# Nanobody variants against a DUF5615 protein

The binder covers a patch of helices, loops and strands on a bacterial DUF5615 domain-containing protein, a surface that mixes hydrophobic and charged side chains. Every structure here is a computer model, and every outcome is predicted from such models rather than measured.

Target: MKPRFLLDENVSLNVQTQLKRLGNEIVVLAVGDPDAPSKGTQDPEILLWLEANDFILVTENRRTMPDHLTRHYEEGHFVPGILWIRPRTSLGRIVETLFQLWLSSEHEQFLHRNEFIP

Starting nanobody: QVQLQESGGGLVQAGGSLRLSCTTSGRTSSILRVSWFRQAPGEEREFVGAIIVPRDRTYYADSVKGRFTISRDNAKNTFYLQMNSLKTEDTAVYYCAALAAVIVGGEKLFSDYWGQGTQVTVSS

Predicted complex (target, then binder):
């Protein structure tokens, strides 16, 4: 089973579009998509959704998400994985990194990972 | 900073059992999750199981569920991976990793800290 990505609200939708062009079978949702959390969904609810649906979060949110994630773990929850986009990373570098990770990894190899990208 | 040291690896026959230890030191009160991963030659590292420290909730990969158990001894700052009914496909270097909350420049961040790994070899 391949990794499944959820793009946080502030991540460009062009990332989703370009990933799908590289591999139509890639499961990549964005906050606001019909099968994803609605736009404006709070961080704690996003984290519960990731756990329930087995998605890896791709996010730029270093301001508020860390505190919410700490509380999420303190309540006995987990997340399947989080990829933190480094500041000033170009769209092309984000897409390339996610595609290479998807090509080289199975879902089990991504579980419980906490990594910066690129 | 959190430091981790794995131990307990070795050679074991298929169907046998082995217990790995992950001893933690440093800022151990900041640990939120301890995970076990394994890596076979030429493969990517894969998730084995984890324990969520505040409430001791455990999770396992499907390939090891029912055979492996994670536990801890807080007095010794040590986490255990009990591996039963071992198979040759369980042969790998096993790593423990701690996800810890850290403060850098007044901001809360998460860091993963990794042990050096311990070899488990399951012979037929």
């Amino acid at each position: 089973m391949k990794p499944r990505f959820l793009l946080d609200e502030n991540v460009s939708l062009n990332v989703q579009t370009q990933l799908k062009r590289l591999g139509n079978e890639i499961v990549v949702l964005a906050v606001g998509d019909p099968d994803a959390p609605s736009k404006g969904t709070q961080d704690p609810e996003i984290l519960l959704w990731l756990e329930a649906n087995d998605f890896i979060l791709v996010t730029e949110n270093r301001r508020t998400m860390p505190d919410h994630l700490t509380r999420h773990y303190e309540e006995g929850h987990f997340v399947p994985g989080i990829l933190w986009i480094r500041p000033r990373t170009s769209l092309g570098r984000i897409v390339e990194t996610l595609f290479q990770l998807w090509l080289s990894s199975e879902h089990e190899q991504f579980l419980h990972r906490n990594e910066f990208i690129p | 900073q959190v430091q981790l040291q794995e131990s307990g690896g070795g050679l074991v026959q298929a169907g046998g059992s082995l217990r790995l230890s992950c001893t933690t030191s440093g800022r151990t009160s900041s640990i939120l999750r301890v995970s076990w991963f394994r890596q076979a030659p030429g493969e990517e590292r894969e998730f084995v199981g984890a324990i969520i420290v505040p409430r001791d909730r455990t999770y396992y990969a499907d390939s090891v569920k029912g055979r492996f158990t994670i536990s801890r001894d807080n007095a010794k700052n040590t986490f255990y991976l009990q591996m039963n009914s071992l198979k040759t496909e369980d042969t790998a270097v096993y790593y423990c990793a701690a996800l810890a909350a850290v403060i850098v420049g007044g901001e809360k961040l998460f860091s993963d800290y990794w042990g050096q790994g311990t070899q488990v070899t399951v012979s037929s």

Numbering is sequential along each chain. Each round changes the incumbent, the best design so far.

## Round 1: Y to L at position 59, L to H at position 99

Q: Are these changes predicted to reduce the binder's hold?

A: Yes, the predicted hold is reduced. Neither the start nor this CDR2 and CDR3 variant docks reliably, and the two effects cannot be separated. Both changes are dropped.

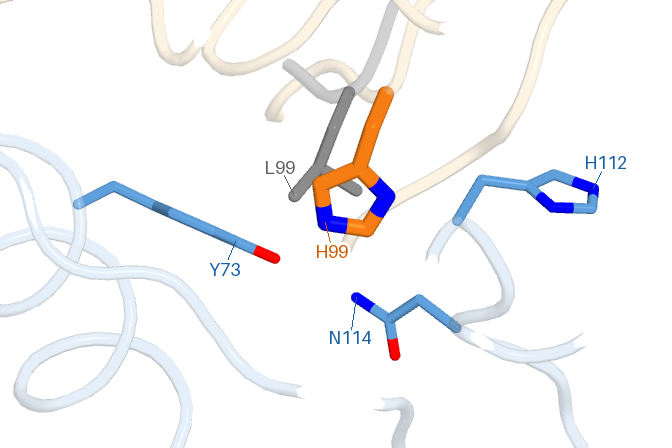
L to H at position 99, old side chain gray and new orange, with target Y73, H112 and N114 in blue. Only one of the repeated predictions is pictured each time, with dashes for its possible hydrogen bonds; only those that persist from model to model count as bonds in the text.

## Round 2: F to Q at position 110

Q: Is this variant a tighter or looser predicted binder than the incumbent?

A: Looser, so F110 stays. A hydrophobic ring in CDR3 becomes a polar amide, but without a dependable pose the cause remains open.

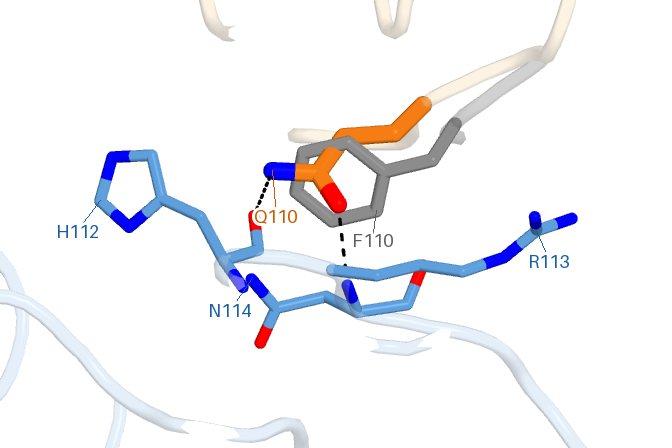
F to Q at position 110 with target H112, R113 and N114, the old binder laid onto the new pose.

## Round 3: R to Q at position 57

Q: Is this change a predicted upgrade?

A: No, a downgrade, and R57 stays. CDR2 loses a positive charge, though neither model is certain enough to identify a partner for it.

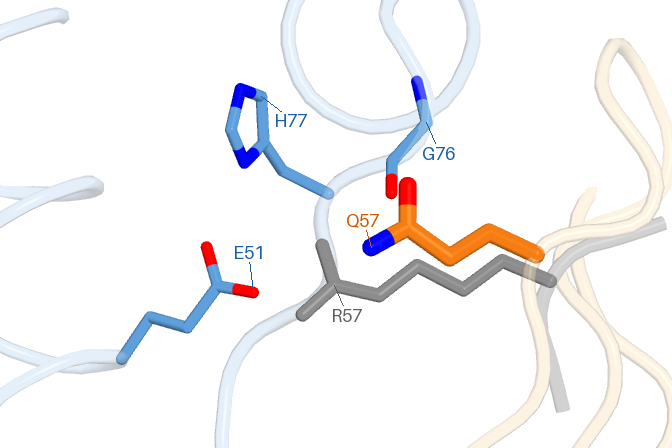
R to Q at position 57, with target E51, G76 and H77.

## Round 4: L to I at position 32

Q: Does this change weaken the modelled interaction?

A: Yes, it does, and L32 stays. The CDR1 side chain keeps its size but branches differently; the uncertain poses offer no explanation.

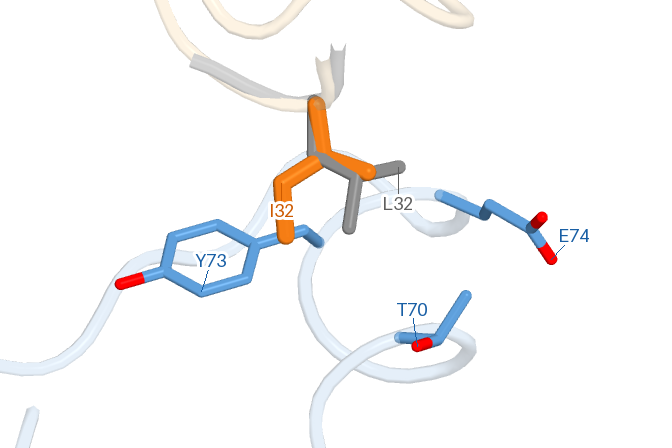
L to I at position 32, with target T70, Y73 and E74.

## Round 5: I to V at position 52

Q: Does valine reduce the expected hold on the target?

A: Yes, the expected hold is reduced, so I52 stays. This CDR2 side chain loses one carbon, but neither version has trustworthy contacts to compare.

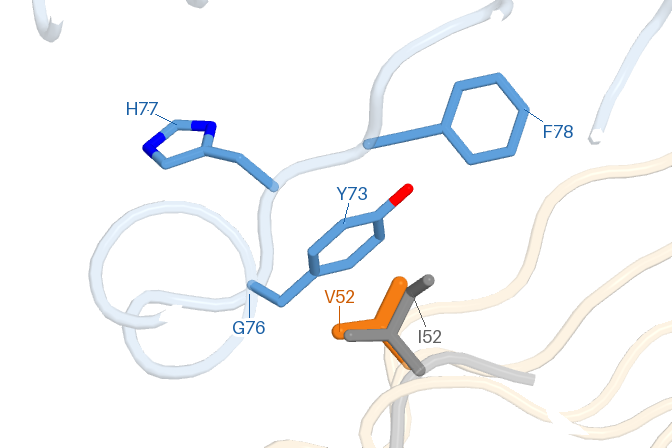
I to V at position 52, with target Y73, G76, H77 and F78.

## Round 6: Y to I at position 59

Q: Is binding computed to be tighter or looser?

A: Tighter, and this variant becomes the incumbent. The previously uncertain binder now has a credible pose, with I59 in CDR2 resting against target F78. An aliphatic side chain may fit beside that ring more easily than the bulkier, hydroxyl-bearing tyrosine.

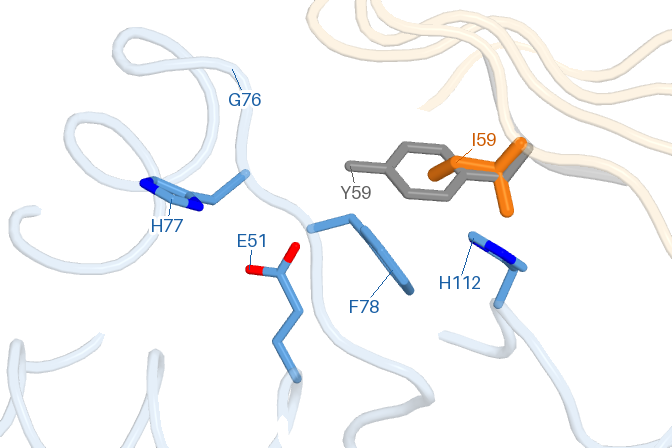
Y to I at position 59, with target E51, G76, H77, F78 and H112.

## Round 7: L to I at position 32

Q: On the new incumbent, is this change a predicted upgrade?

A: No, a large downgrade, so L32 stays. Leucine lies against target Y73, whereas the isoleucine variant cannot be placed reliably. Branching closer to the backbone may spoil that fit or the shape of CDR1.

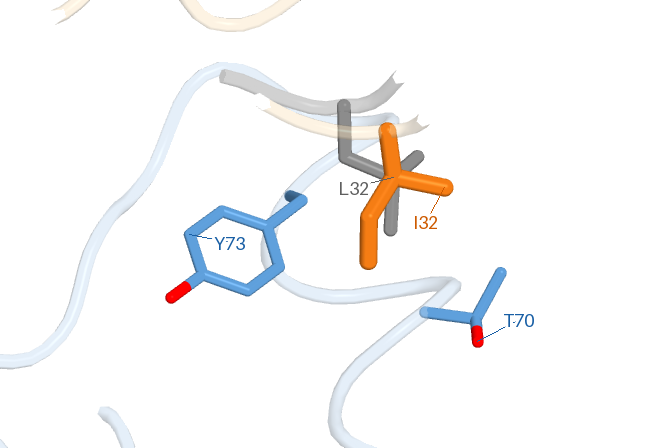
L to I at position 32, with target T70 and Y73.

## Round 8: F to I at position 110

Q: Does this change weaken the predicted interaction?

A: No, it is predicted to tighten greatly, and I110 is carried forward. Phenylalanine touches target P66, L69 and T70; isoleucine keeps P66 and L69, along with the backbone hydrogen bond to target N114. A compact hydrophobic side chain probably sits better against this helix.

Elsewhere, binder E46 meets target Q109. The gain comes even though binder E107 loses its salt bridge to target R62 and binder D62 approaches the like-charged target E108.

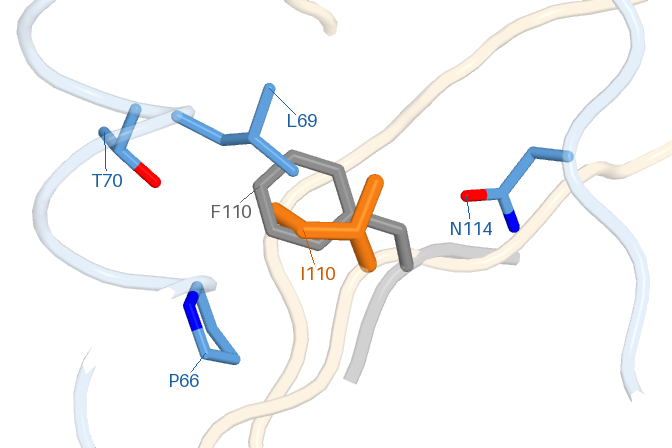
F to I at position 110, with target P66, L69, T70 and N114.

## Round 9: R to N at position 55, I to Y at position 110

Q: Does this pair reduce the modelled hold?

A: Yes, sharply, and both are dropped. In the incumbent, R55 hydrogen-bonds to the backbone of target E74 and leans on target E75 and G76, while I110 meets target P66 and L69. The variant has no reliable pose. Shorter reach at 55, aromatic bulk at 110, or both could be responsible.

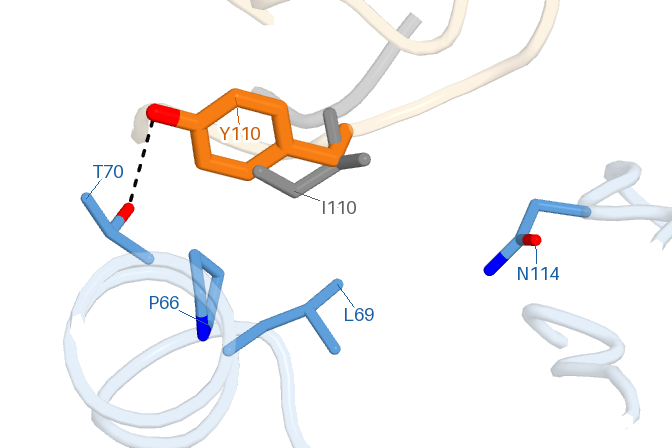
I to Y at position 110, with target P66, L69, T70 and N114.

## Round 10: I to E at position 110

Q: Does glutamate make a tighter or looser predicted binder?

A: Far looser, so I110 stays. Docking becomes uncertain, plausibly because burying a charge against the nonpolar target P66 and L69 is costly.

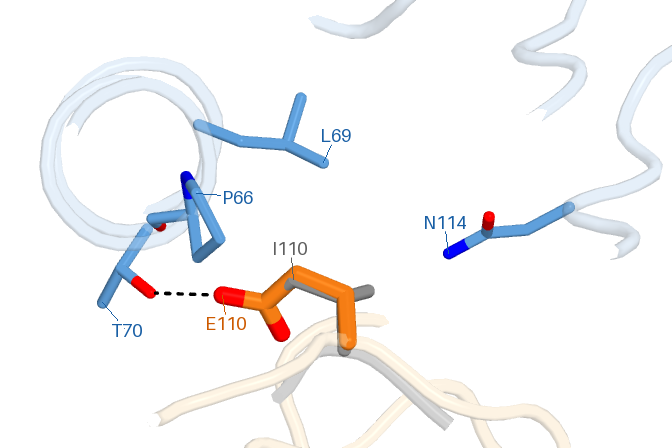
I to E at position 110, with target P66, L69, T70 and N114.

## Round 11: I to L at position 59

Q: Is leucine a computed upgrade?

A: No, more of a sidegrade, and the incumbent stands. Either isomer contacts target F78, suggesting some tolerance of shape here. A backbone hydrogen bond between binder F47 and target E108 disappears without evident cost.

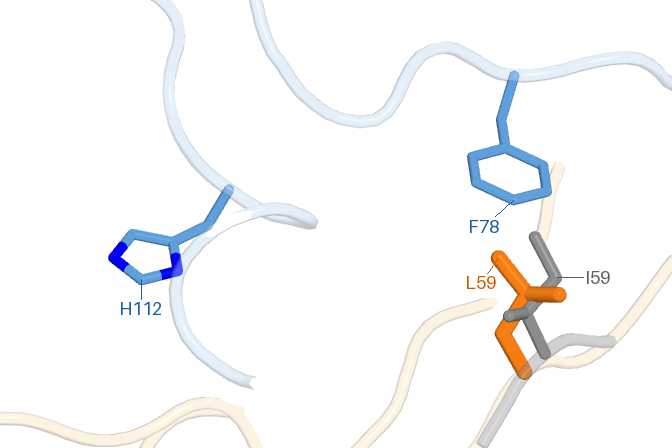
I to L at position 59, with target F78 and H112.

## Round 12: I to L at position 59, S to I at position 111

Q: Does this pair weaken the modelled interaction?

A: No, the modelled interaction tightens, and both are kept. L59 still meets target F78 and was neutral alone, which points to I111. Yet serine only grazes target N114, and isoleucine only grazes target N114 and F116.

The benefit may be indirect, through the seating of CDR3: binder I110 now reaches target W84, and binder E107 regains its salt bridge to target R62. Binder E46 also gains contact with target E108, while binder R33 stops packing against target H112.

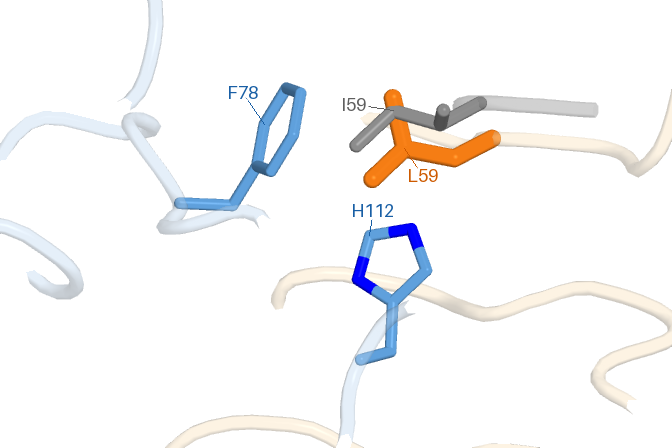
I to L at position 59, with target F78 and H112.

## Round 13: P to A at position 54

Q: Does alanine reduce the predicted hold?

A: No, it is essentially unaffected, and P54 stays. Both residues touch target E74, so proline's rigidity seems dispensable. Binder E46 and A61 lose contact with target E108, which also removes a like-charge pairing.

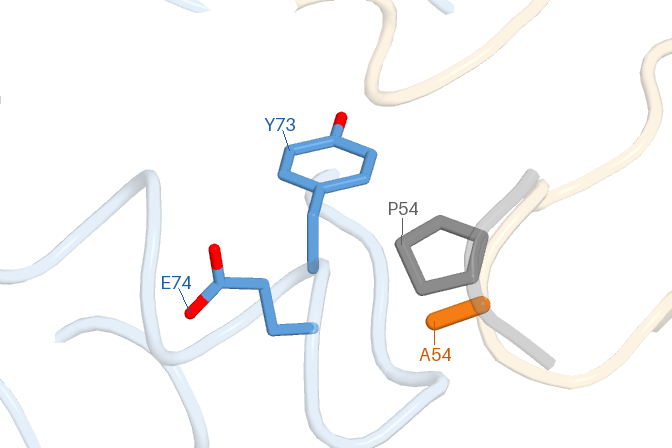
P to A at position 54, with target Y73 and E74.

## Round 14: E to D at position 107

Q: Is this variant expected to bind more tightly or more loosely?

A: More loosely, so E107 stays. Glutamate forms a salt bridge with target R62, while aspartate makes no lasting contact, probably because it is one carbon shorter. Binder E46 also stops packing against target E108.

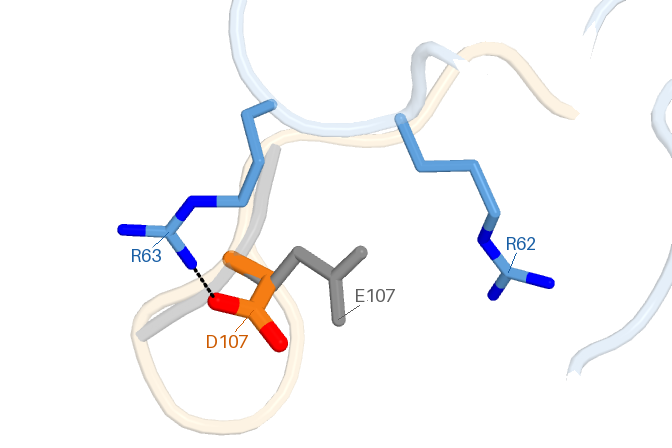
E to D at position 107, with target R62 and R63.

## Round 15: D to T at position 112

Q: Is threonine a predicted upgrade?

A: No, a sidegrade, and D112 stays. Aspartate just brushes target N114, whereas threonine hydrogen-bonds to it. The new bond may merely replace one with water.

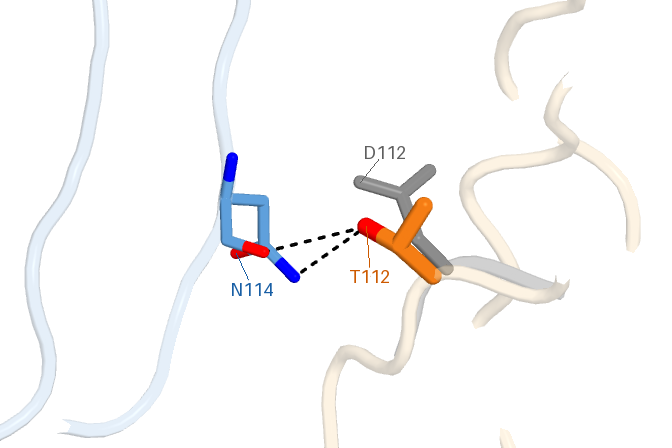
D to T at position 112, with target N114.

## Round 16: K to N at position 108, I to T at position 110

Q: Do these changes weaken the computed interaction?

A: Yes, severely, and neither is kept. In the incumbent, K108 lies along target P66 and D67, forming a salt bridge with the latter, and I110 nestles against target P66, L69 and W84. The variant lacks a dependable pose. Lost charge and lost hydrophobic surface could each contribute.

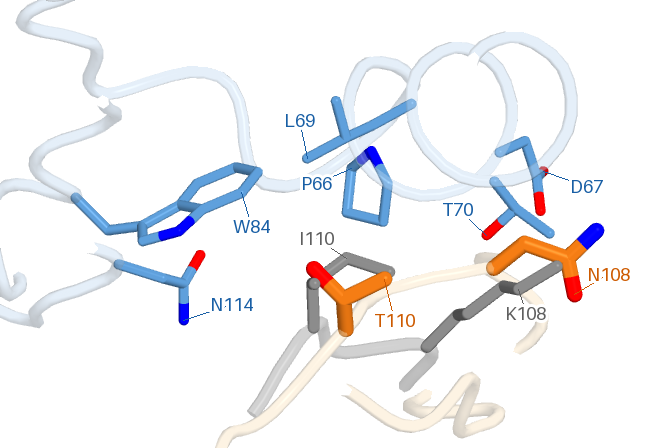
K to N at position 108 and I to T at position 110, laid onto the incumbent's pose, with target P66, D67, L69 and W84.

## Round 17: L to P at position 109

Q: Does proline reduce the expected hold?

A: Yes, greatly, so L109 stays. Leucine only skims target R62 and proline makes no stable contact, which explains little. Proline may instead distort CDR3: binder E107 loses its salt bridge to target R62, and binder E46 and A61 no longer pack against target E108.

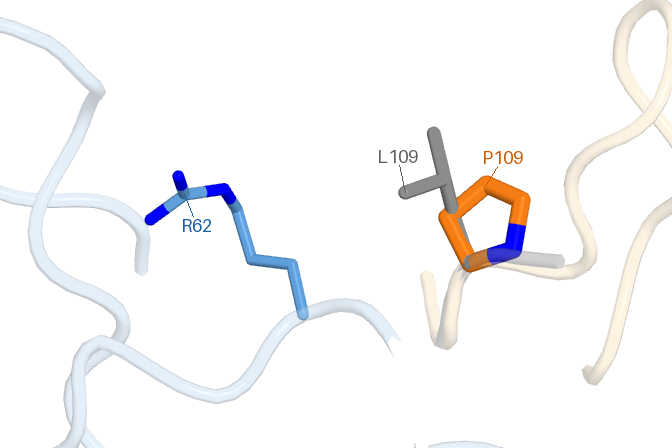
L to P at position 109, with target R62.

## The best design

The round 12 variant, carrying L59, I110 and I111, is predicted to bind far better than the start, with a confidently modelled interface.

Its sequence: QVQLQESGGGLVQAGGSLRLSCTTSGRTSSILRVSWFRQAPGEEREFVGAIIVPRDRTLYADSVKGRFTISRDNAKNTFYLQMNSLKTEDTAVYYCAALAAVIVGGEKLIIDYWGQGTQVTVSS

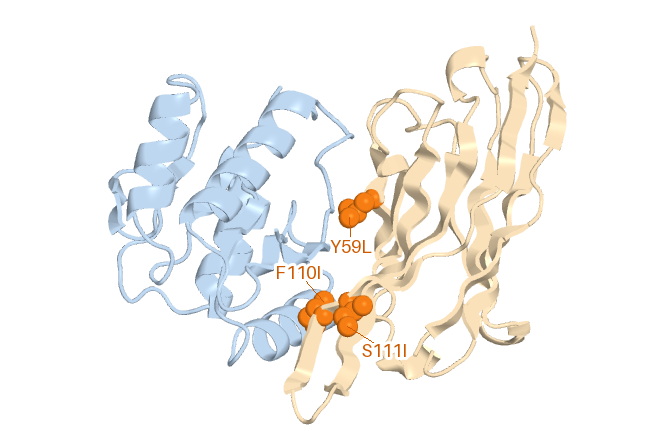
The whole final complex, target pale blue and binder pale orange, with side chains that differ from the start as orange spheres.

## What this target wants

In CDR3, the predictions favor a compact hydrophobic side chain at 110, against target P66, L69 and W84, with isoleucine beside it at 111. Long charged residues lie nearby: binder E107 pairs with target R62, and binder K108 with target D67.

Target Y73 gathers binder L32, R33, I52 and L99, while target F78 suits leucine or isoleucine at binder position 59. Binder R55 and R57 hydrogen-bond to the target backbone, and R57 also pairs with target E51. The binder's framework adds F37 and F47 against target H112, though neither is varied here.

The predictions argue against aromatic, polar or charged residues at binder position 110, tyrosine at 59 and proline at 109. They also disfavor two seemingly mild changes, isoleucine at 32 and aspartate at 107, where shape and reach appear to matter even when the chemistry is conserved.